User: What chemical problem does this site on a PIN domain-containing protein pose for a nanobody?

Target sequence, possibly a single domain: MKLTLKVETADTAYEVVTNLYVIILWERKYKRKASDMAAGIGVEDLAFMAYEASKLNKIVVPADFDSFVKGLTNIEVVDTEAVNPT

Starting nanobody: DVQLVESGGGLVQPGGSLRLSCAASGRTSSIKSMGWFRQAPGKEREFVVAISWDGTTYDAVSLEGRFTISRDNAKNTVYLQINSLRPEDTAVYYCASSSRRGFPGANIFDAVDYWGQGTLVTVSS

Predicted complex (target, then binder):
Amino acid sequence: MKLTLKVETADTAYEVVTNLYVIILWERKYKRKASDMAAGIGVEDLAFMAYEASKLNKIVVPADFDSFVKGLTNIEVVDTEAVNPT
Amino acid sequence: DVQLVESGGGLVQPGGSLRLSCAASGRTSSIKSMGWFRQAPGKEREFVVAISWDGTTYDAVSLEGRFTISRDNAKNTVYLQINSLRPEDTAVYYCASSSRRGFPGANIFDAVDYWGQGTLVTVSS
């Protein structure tokens, strides 16, 4: 499963796609299972996955997560057709 | 216009440390961040670390925290401390400046306003 996340800050807007590694990092940090996302996913969950995905895509983000979060103006899930387009 | 001058490059042994400096001159009031990129032989130029004037630091996760940036508050100068040097750190290191915080955007090179000439770091085994 891949999530496409749209990240907005005061300075820019861009999209990043999660991969299995980012999801595993999220599971480790928050002690949650990926299968439980359907029960609810918070803004912090999206921000963390976007943060880690941004780093993997060589997008320059602050060195710590809190600084990244402080700079966010919006974050949202954008559906991706890459897995099974209709 | 802004001029960026790097210094401190040279030959170093694996496991050693090196400190690079970059001094900005000219119309420096427009600078909101400065940082370091590097280009190894046969490779693309890559981001290393940066600092914005609001104090936020940025680093490339692949460098495992061995690269630390700092700023001299009284001078438009930034420093790159490189620890635990490895042969793969051999590269030309470039200073960069931006009028934007942290080199934003999906293409970080578009945010660079000025580049320095580069300083060579060679890590020989």

Expert: The site combines a nonpolar stretch of strand, made of valines and a proline, with polar and charged neighbors. A binder has to cover the greasy surface while giving any polar groups it buries a substitute for water. The structures and binding outcomes here are computational predictions, not measurements, so experiments might disagree. Numbering runs sequentially along each chain, not by an antibody scheme.

User: How does T56I+I108P fare in the nanobody?

Expert: T56 in CDR2 rests on target P62, and I108 in CDR3 on target V60. The mutant ranks better than the start and becomes the best design so far. Both new residues keep the same partners. Isoleucine may suit the nonpolar ring, and proline may stiffen CDR3, but their effects cannot be separated.

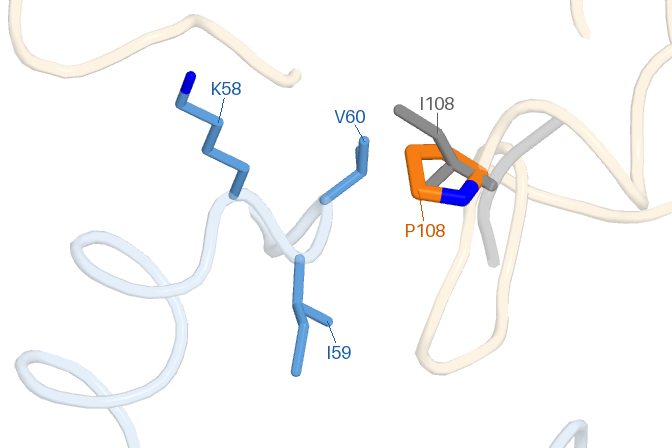
I108P is shown beside target K58, I59 and V60, with the old side chain gray, the new one orange and the target blue. Throughout, dashed lines are the polar contacts of just the one model drawn; some don't hold up in repeat predictions, and the text doesn't count them.

User: What about D59W?

Expert: D59 in CDR2 only grazes target V61 and A63. This mutant scores below the best design so far and is dropped. Tryptophan lies against target A63, but that contact apparently does not repay the added bulk or lost charge.

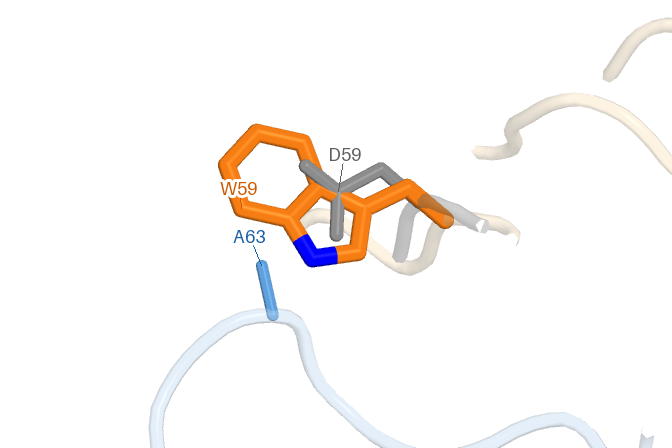
D59W is shown with target A63.

User: And T57I+P104Q?

Expert: T57 shares a backbone hydrogen bond with target A63, while P104 sits against target D11 and T12. The pair is predicted to bind better and is carried forward. I57 keeps the bond and adds packing on A63. Q104 hydrogen-bonds to target Y14 and nestles among target Y14, V61, P62 and F68. Nearby, binder G105 gains a backbone bond with target V60, and binder R101 gains one to target D11, where binder R100 trades a hydrogen bond for packing. Removing proline may let CDR3 settle differently, though either mutation could contribute.

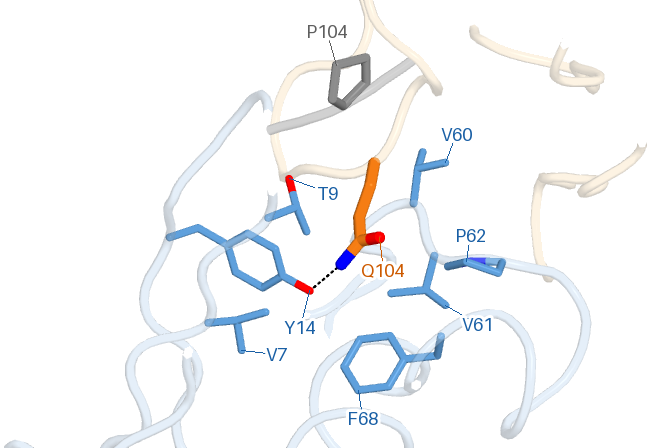
P104Q is shown among target residues including Y14, V61, P62 and F68.

User: What does D110L do?

Expert: D110 in CDR3 has no lasting contact with the target. The ranking is essentially unchanged, so aspartate stays. Leucine finds no partner either, which probably explains the indifference.

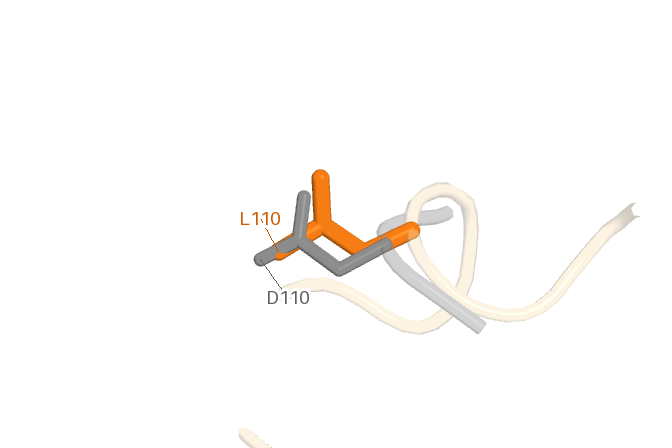
D110L is shown with no target residue near enough to draw.

User: How about R100P+R101S?

Expert: R100 leans on target D11, and R101 makes a backbone hydrogen bond to it. The mutant is predicted to bind more weakly, and both arginines remain. P100 hardly reaches D11, S101 touches it without the bond, and binder Q104 loses its packing on target Y14 and F68. The disturbance seems to spread along the loop.

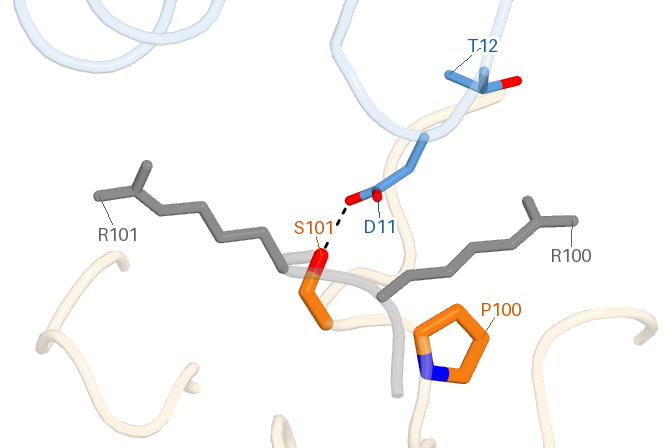
R100P+R101S is shown with target D11 and T12.

User: What happens with Y58I+G105K?

Expert: Y58 covers target V60, V61 and P62, and G105 bonds backbone to backbone with target V60. This mutant ranks far worse and is discarded. The model finds no reliable placement for it, so its contacts are unknown. Losing the broad aromatic ring or crowding the strand with lysine could each be responsible.

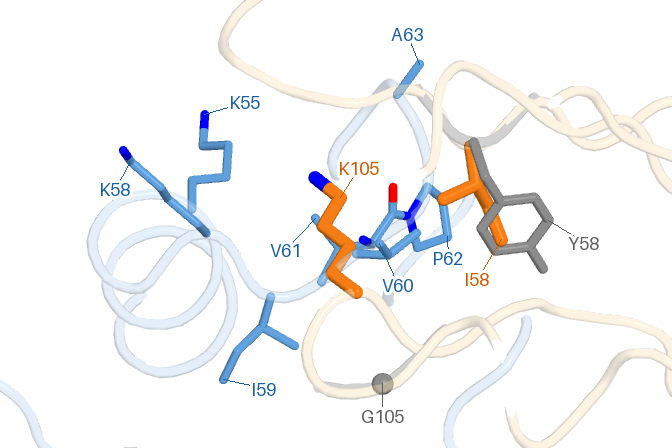
Y58I+G105K is laid onto the earlier design's pose, near target residues including V60, V61 and P62.

User: And Q104L+A106W?

Expert: Q104 bonds to target Y14 and touches the nonpolar residues around it, while A106 just brushes target I59. The mutant scores about level with the best design so far and is not adopted. L104 contacts target T9, T12, Y14, V61 and F68. W106 lies on target Y14, N57 and I59 and hydrogen-bonds to the backbone of target E15. Gains and losses may cancel, and a wider footprint need not improve predicted binding.

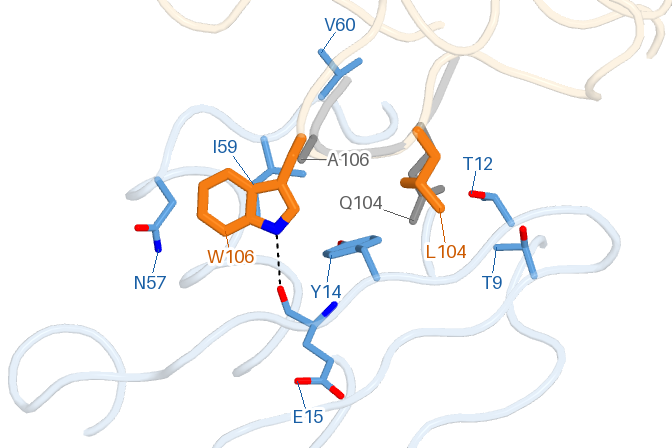
Q104L+A106W is shown with target residues including Y14, E15, N57 and I59.

User: What does D59E give?

Expert: D59 still only skims target V61 and A63. The mutant ranks about the same, so D59 stays. Glutamate reaches target A63, while binder Q104 loses packing on target Y14, possibly an even trade.

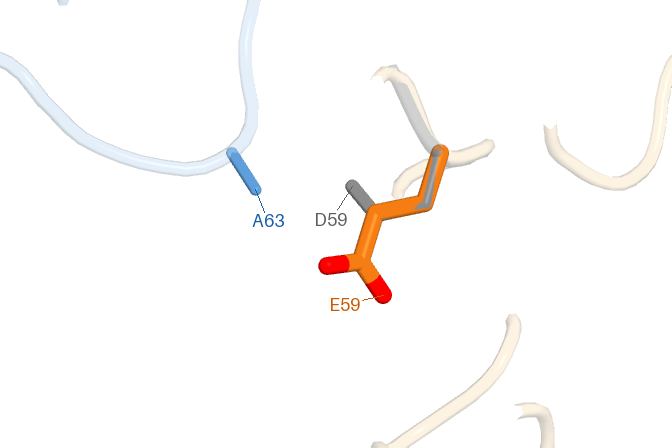
D59E is shown beside target A63.

User: How does F103M compare?

Expert: F103 makes only glancing contact with target V60. The mutant is predicted to bind worse and is set aside. Methionine touches V60 just as lightly, so the contacts do not explain the drop. The ring may help shape CDR3.

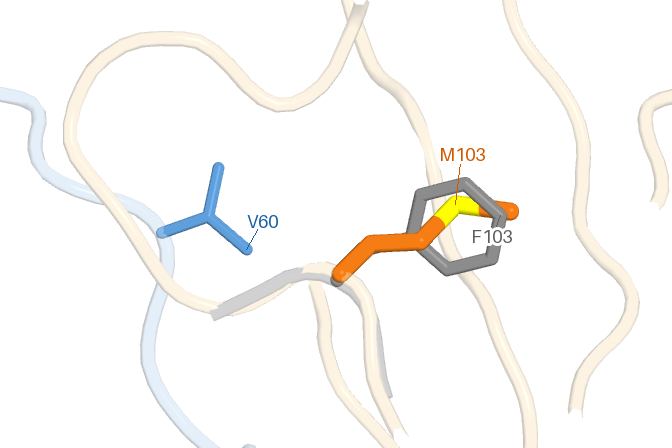
F103M is shown with target V60.

User: And P108M?

Expert: P108 rests against target V60. The mutant scores below the best design so far, and proline stays. Methionine meets the same valine. Since isoleucine does too, proline's value may lie in restraining the loop.

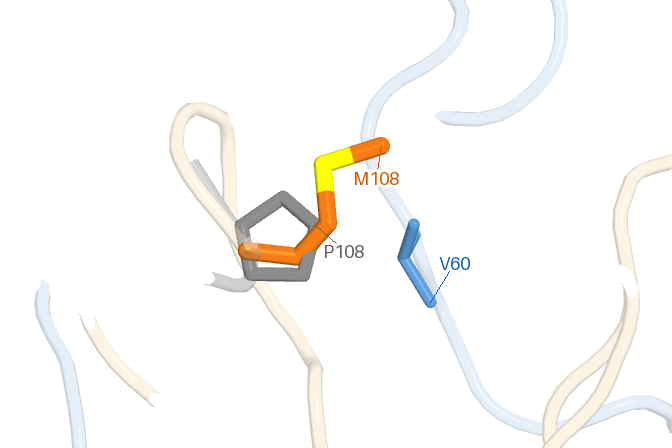
P108M is shown next to target V60.

User: What about R100S+F103G?

Expert: R100 lies against target D11, and F103 is at the fringe of target V60. Predicted binding is far weaker, so neither mutation is kept. No dependable bound structure emerges. Removing two large side chains and adding a flexible glycine may leave CDR3 poorly organized.

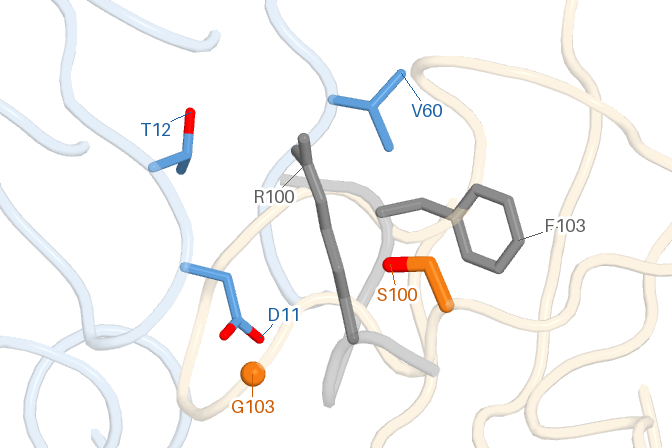
R100S+F103G is shown with target D11, T12 and V60.

User: How does S29F fare?

Expert: S29 in CDR1 has no stable contact with the target. The mutant ranks better and becomes the best design so far. F29 has no stable contact either, yet the interface shifts. Binder D59 gains a backbone-to-backbone hydrogen bond with target V61, and binder R100 reaches target T12. Binder I56 eases off target P62 and S67, and binder Q104 loses its bond to target Y14. The effect looks indirect, perhaps through loop positioning, but the contacts do not show how.

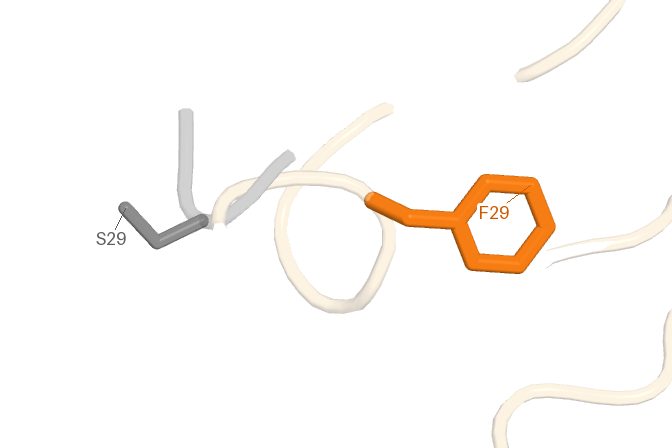
S29F is shown with the old binder laid onto the new pose and no target residue near enough to draw.

User: What does D59W do in this background?

Expert: D59 now pairs its backbone with target V61. The mutant ranks far worse and is rejected. Tryptophan again lies on target A63, but the backbone bond is gone. Binder R100 leaves target T12, while binder I56 returns to target P62. The same mutation may cost more here because there is now a bond to lose.

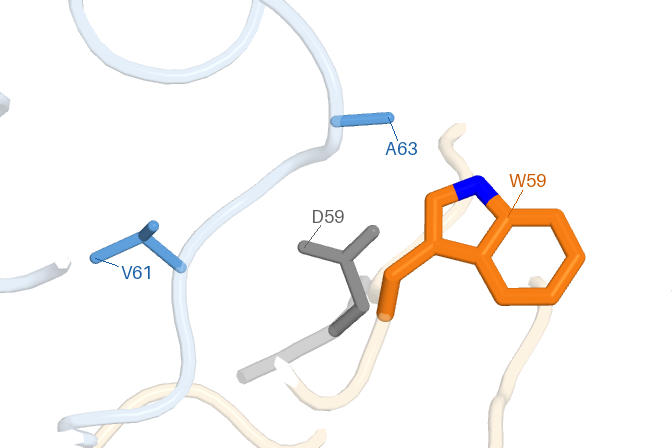
D59W is shown with target V61 and A63.

User: And I56T+Q104P?

Expert: I56 lightly touches target P62 and S67, and Q104 sits on target V61. With both starting residues restored, the mutant scores far below the best design so far, which stands. T56 rests on target P62, and P104 moves back to target D11 and T12. Binder R101 gains a salt bridge to D11 and binder R100 a bond to its backbone, but R100 loses its packing and binder D59 its bond to target V61. The new polar contacts apparently cannot offset the rearrangement.

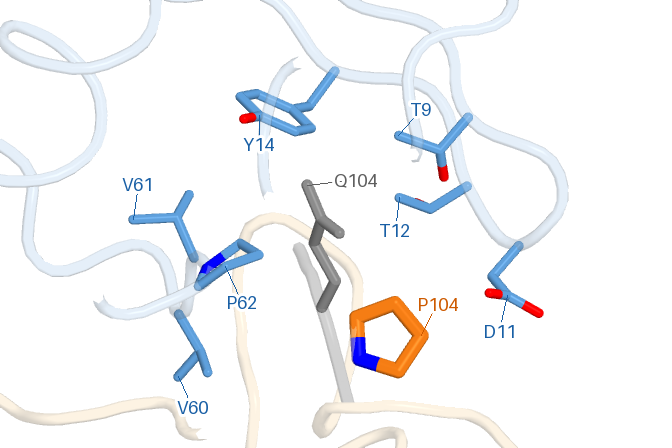
Q104P is shown with target residues including D11, T12 and V61.

User: What happens with D59E+S99G?

Expert: D59 holds the backbone bond to target V61, and S99 grazes target D11. The pair is predicted to bind worse and is not kept. E59 only brushes target V61 and A63, G99 has no steady partner, and binder R100 leaves target T12. Binder Q104 regains target Y14 and F68, and binder I56 regains target P62. The lost backbone bond may outweigh these, though glycine could also loosen CDR3.

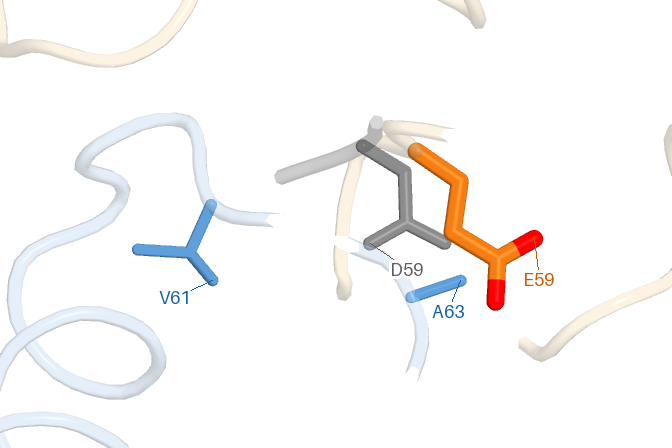
D59E is shown with target V61 and A63.

User: How about S52D+Q104P?

Expert: S52 in CDR2 has no persistent target contact, while Q104 touches target V61. This mutant ranks far worse and is dropped. D52 finds no partner, and P104 again sits on target D11 and T12. Binder D59 loses its backbone bond and binder R100 its packing, although binder I56 regains target P62 and S67. Two large drops now share Q104P, which implicates proline without isolating it.

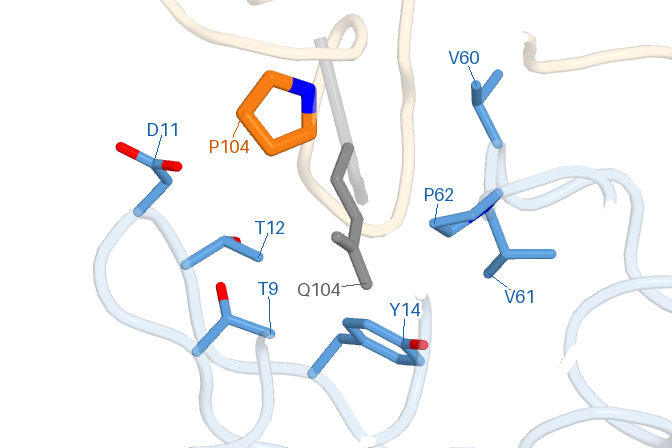
Q104P is shown near target residues including D11, T12, Y14 and V61.

User: And R101Y+G105M?

Expert: R101 and G105 make backbone hydrogen bonds to target D11 and V60, respectively. The mutant is predicted to bind far more weakly and is discarded. Both bonds survive, and binder R100 and Q104 even add bonds to target D11 and T12. However, binder D59 loses its bond to target V61, and R100 its packing on T12. A side chain at 105 may disturb the fit along the strand, as with lysine, but neither case separates it from the accompanying mutation.

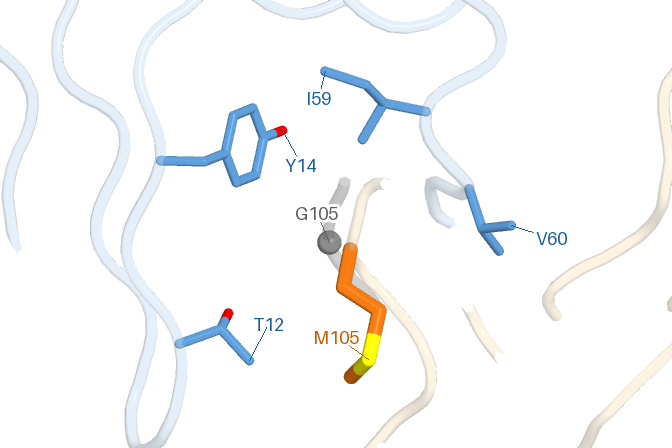
G105M is shown with target T12, Y14, I59 and V60.

User: What does W53S do?

Expert: W53 in CDR2 makes no sustained target contact. The mutant ranks worse, so tryptophan stays. Serine makes none either, but binder D59 loses its backbone bond and binder R100 leaves target T12, while binder I56 and Q104 recover earlier contacts. The tryptophan may support the loops from within the nanobody.

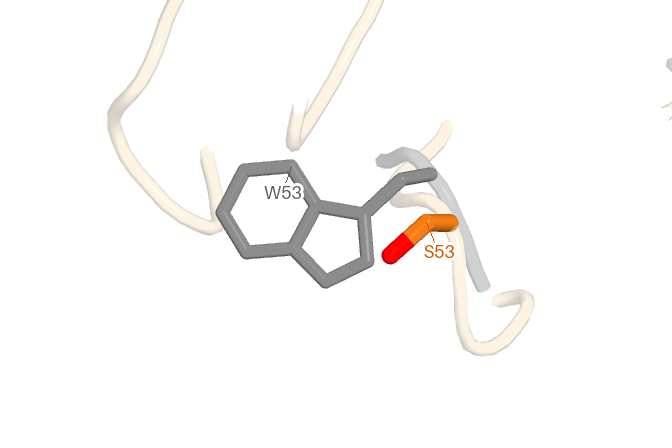
W53S is shown with no target residue close enough to draw.

User: Which design is best overall?

Expert: It carries S29F+T56I+T57I+P104Q+I108P and ranks far better than the start, with moderate confidence in its predicted interface.

Final sequence: DVQLVESGGGLVQPGGSLRLSCAASGRTFSIKSMGWFRQAPGKEREFVVAISWDGIIYDAVSLEGRFTISRDNAKNTVYLQINSLRPEDTAVYYCASSSRRGFQGANPFDAVDYWGQGTLVTVSS

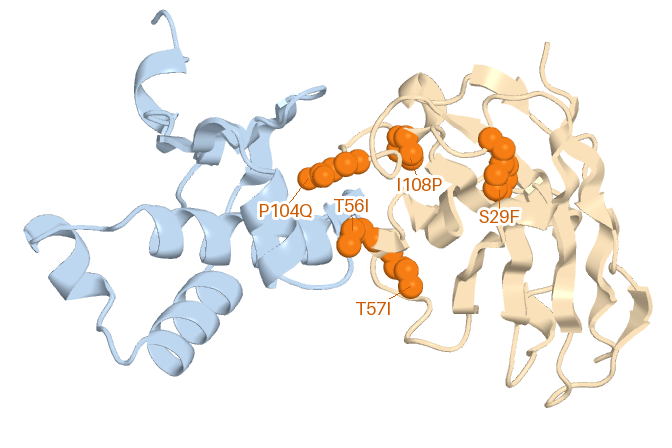
The whole final complex is shown with the target pale blue, the binder pale orange and the side chains that differ from the start as orange spheres.

User: What does this target want from a binder?

Expert: The predictions favor backbone pairing along its nonpolar stretch, with binder G105, D59 and I57 bonding to target V60, V61 and A63, respectively. Aromatic and nonpolar side chains cover that stretch: binder F47 and P108 on target V60, Y58 across target V60 to P62, and I57 on target A63. At the edges, binder A60 and V61 meet target K58 and K55, and binder R100 and R101 hold the loop around target D11.

Within the binder, they favor aspartate at 59, glycine at 105, proline at 108, and glutamine or possibly leucine at 104. Aromatic residues at 29, 53 and 103 also help predicted binding despite little or no target contact. The predictions disfavor tryptophan at 59 and, on the evidence of paired mutations, proline at 104, long side chains at 105, and replacing Y58 or the arginines at 100 and 101. Extra contacts are not expected to pay off when they come at the cost of backbone pairing.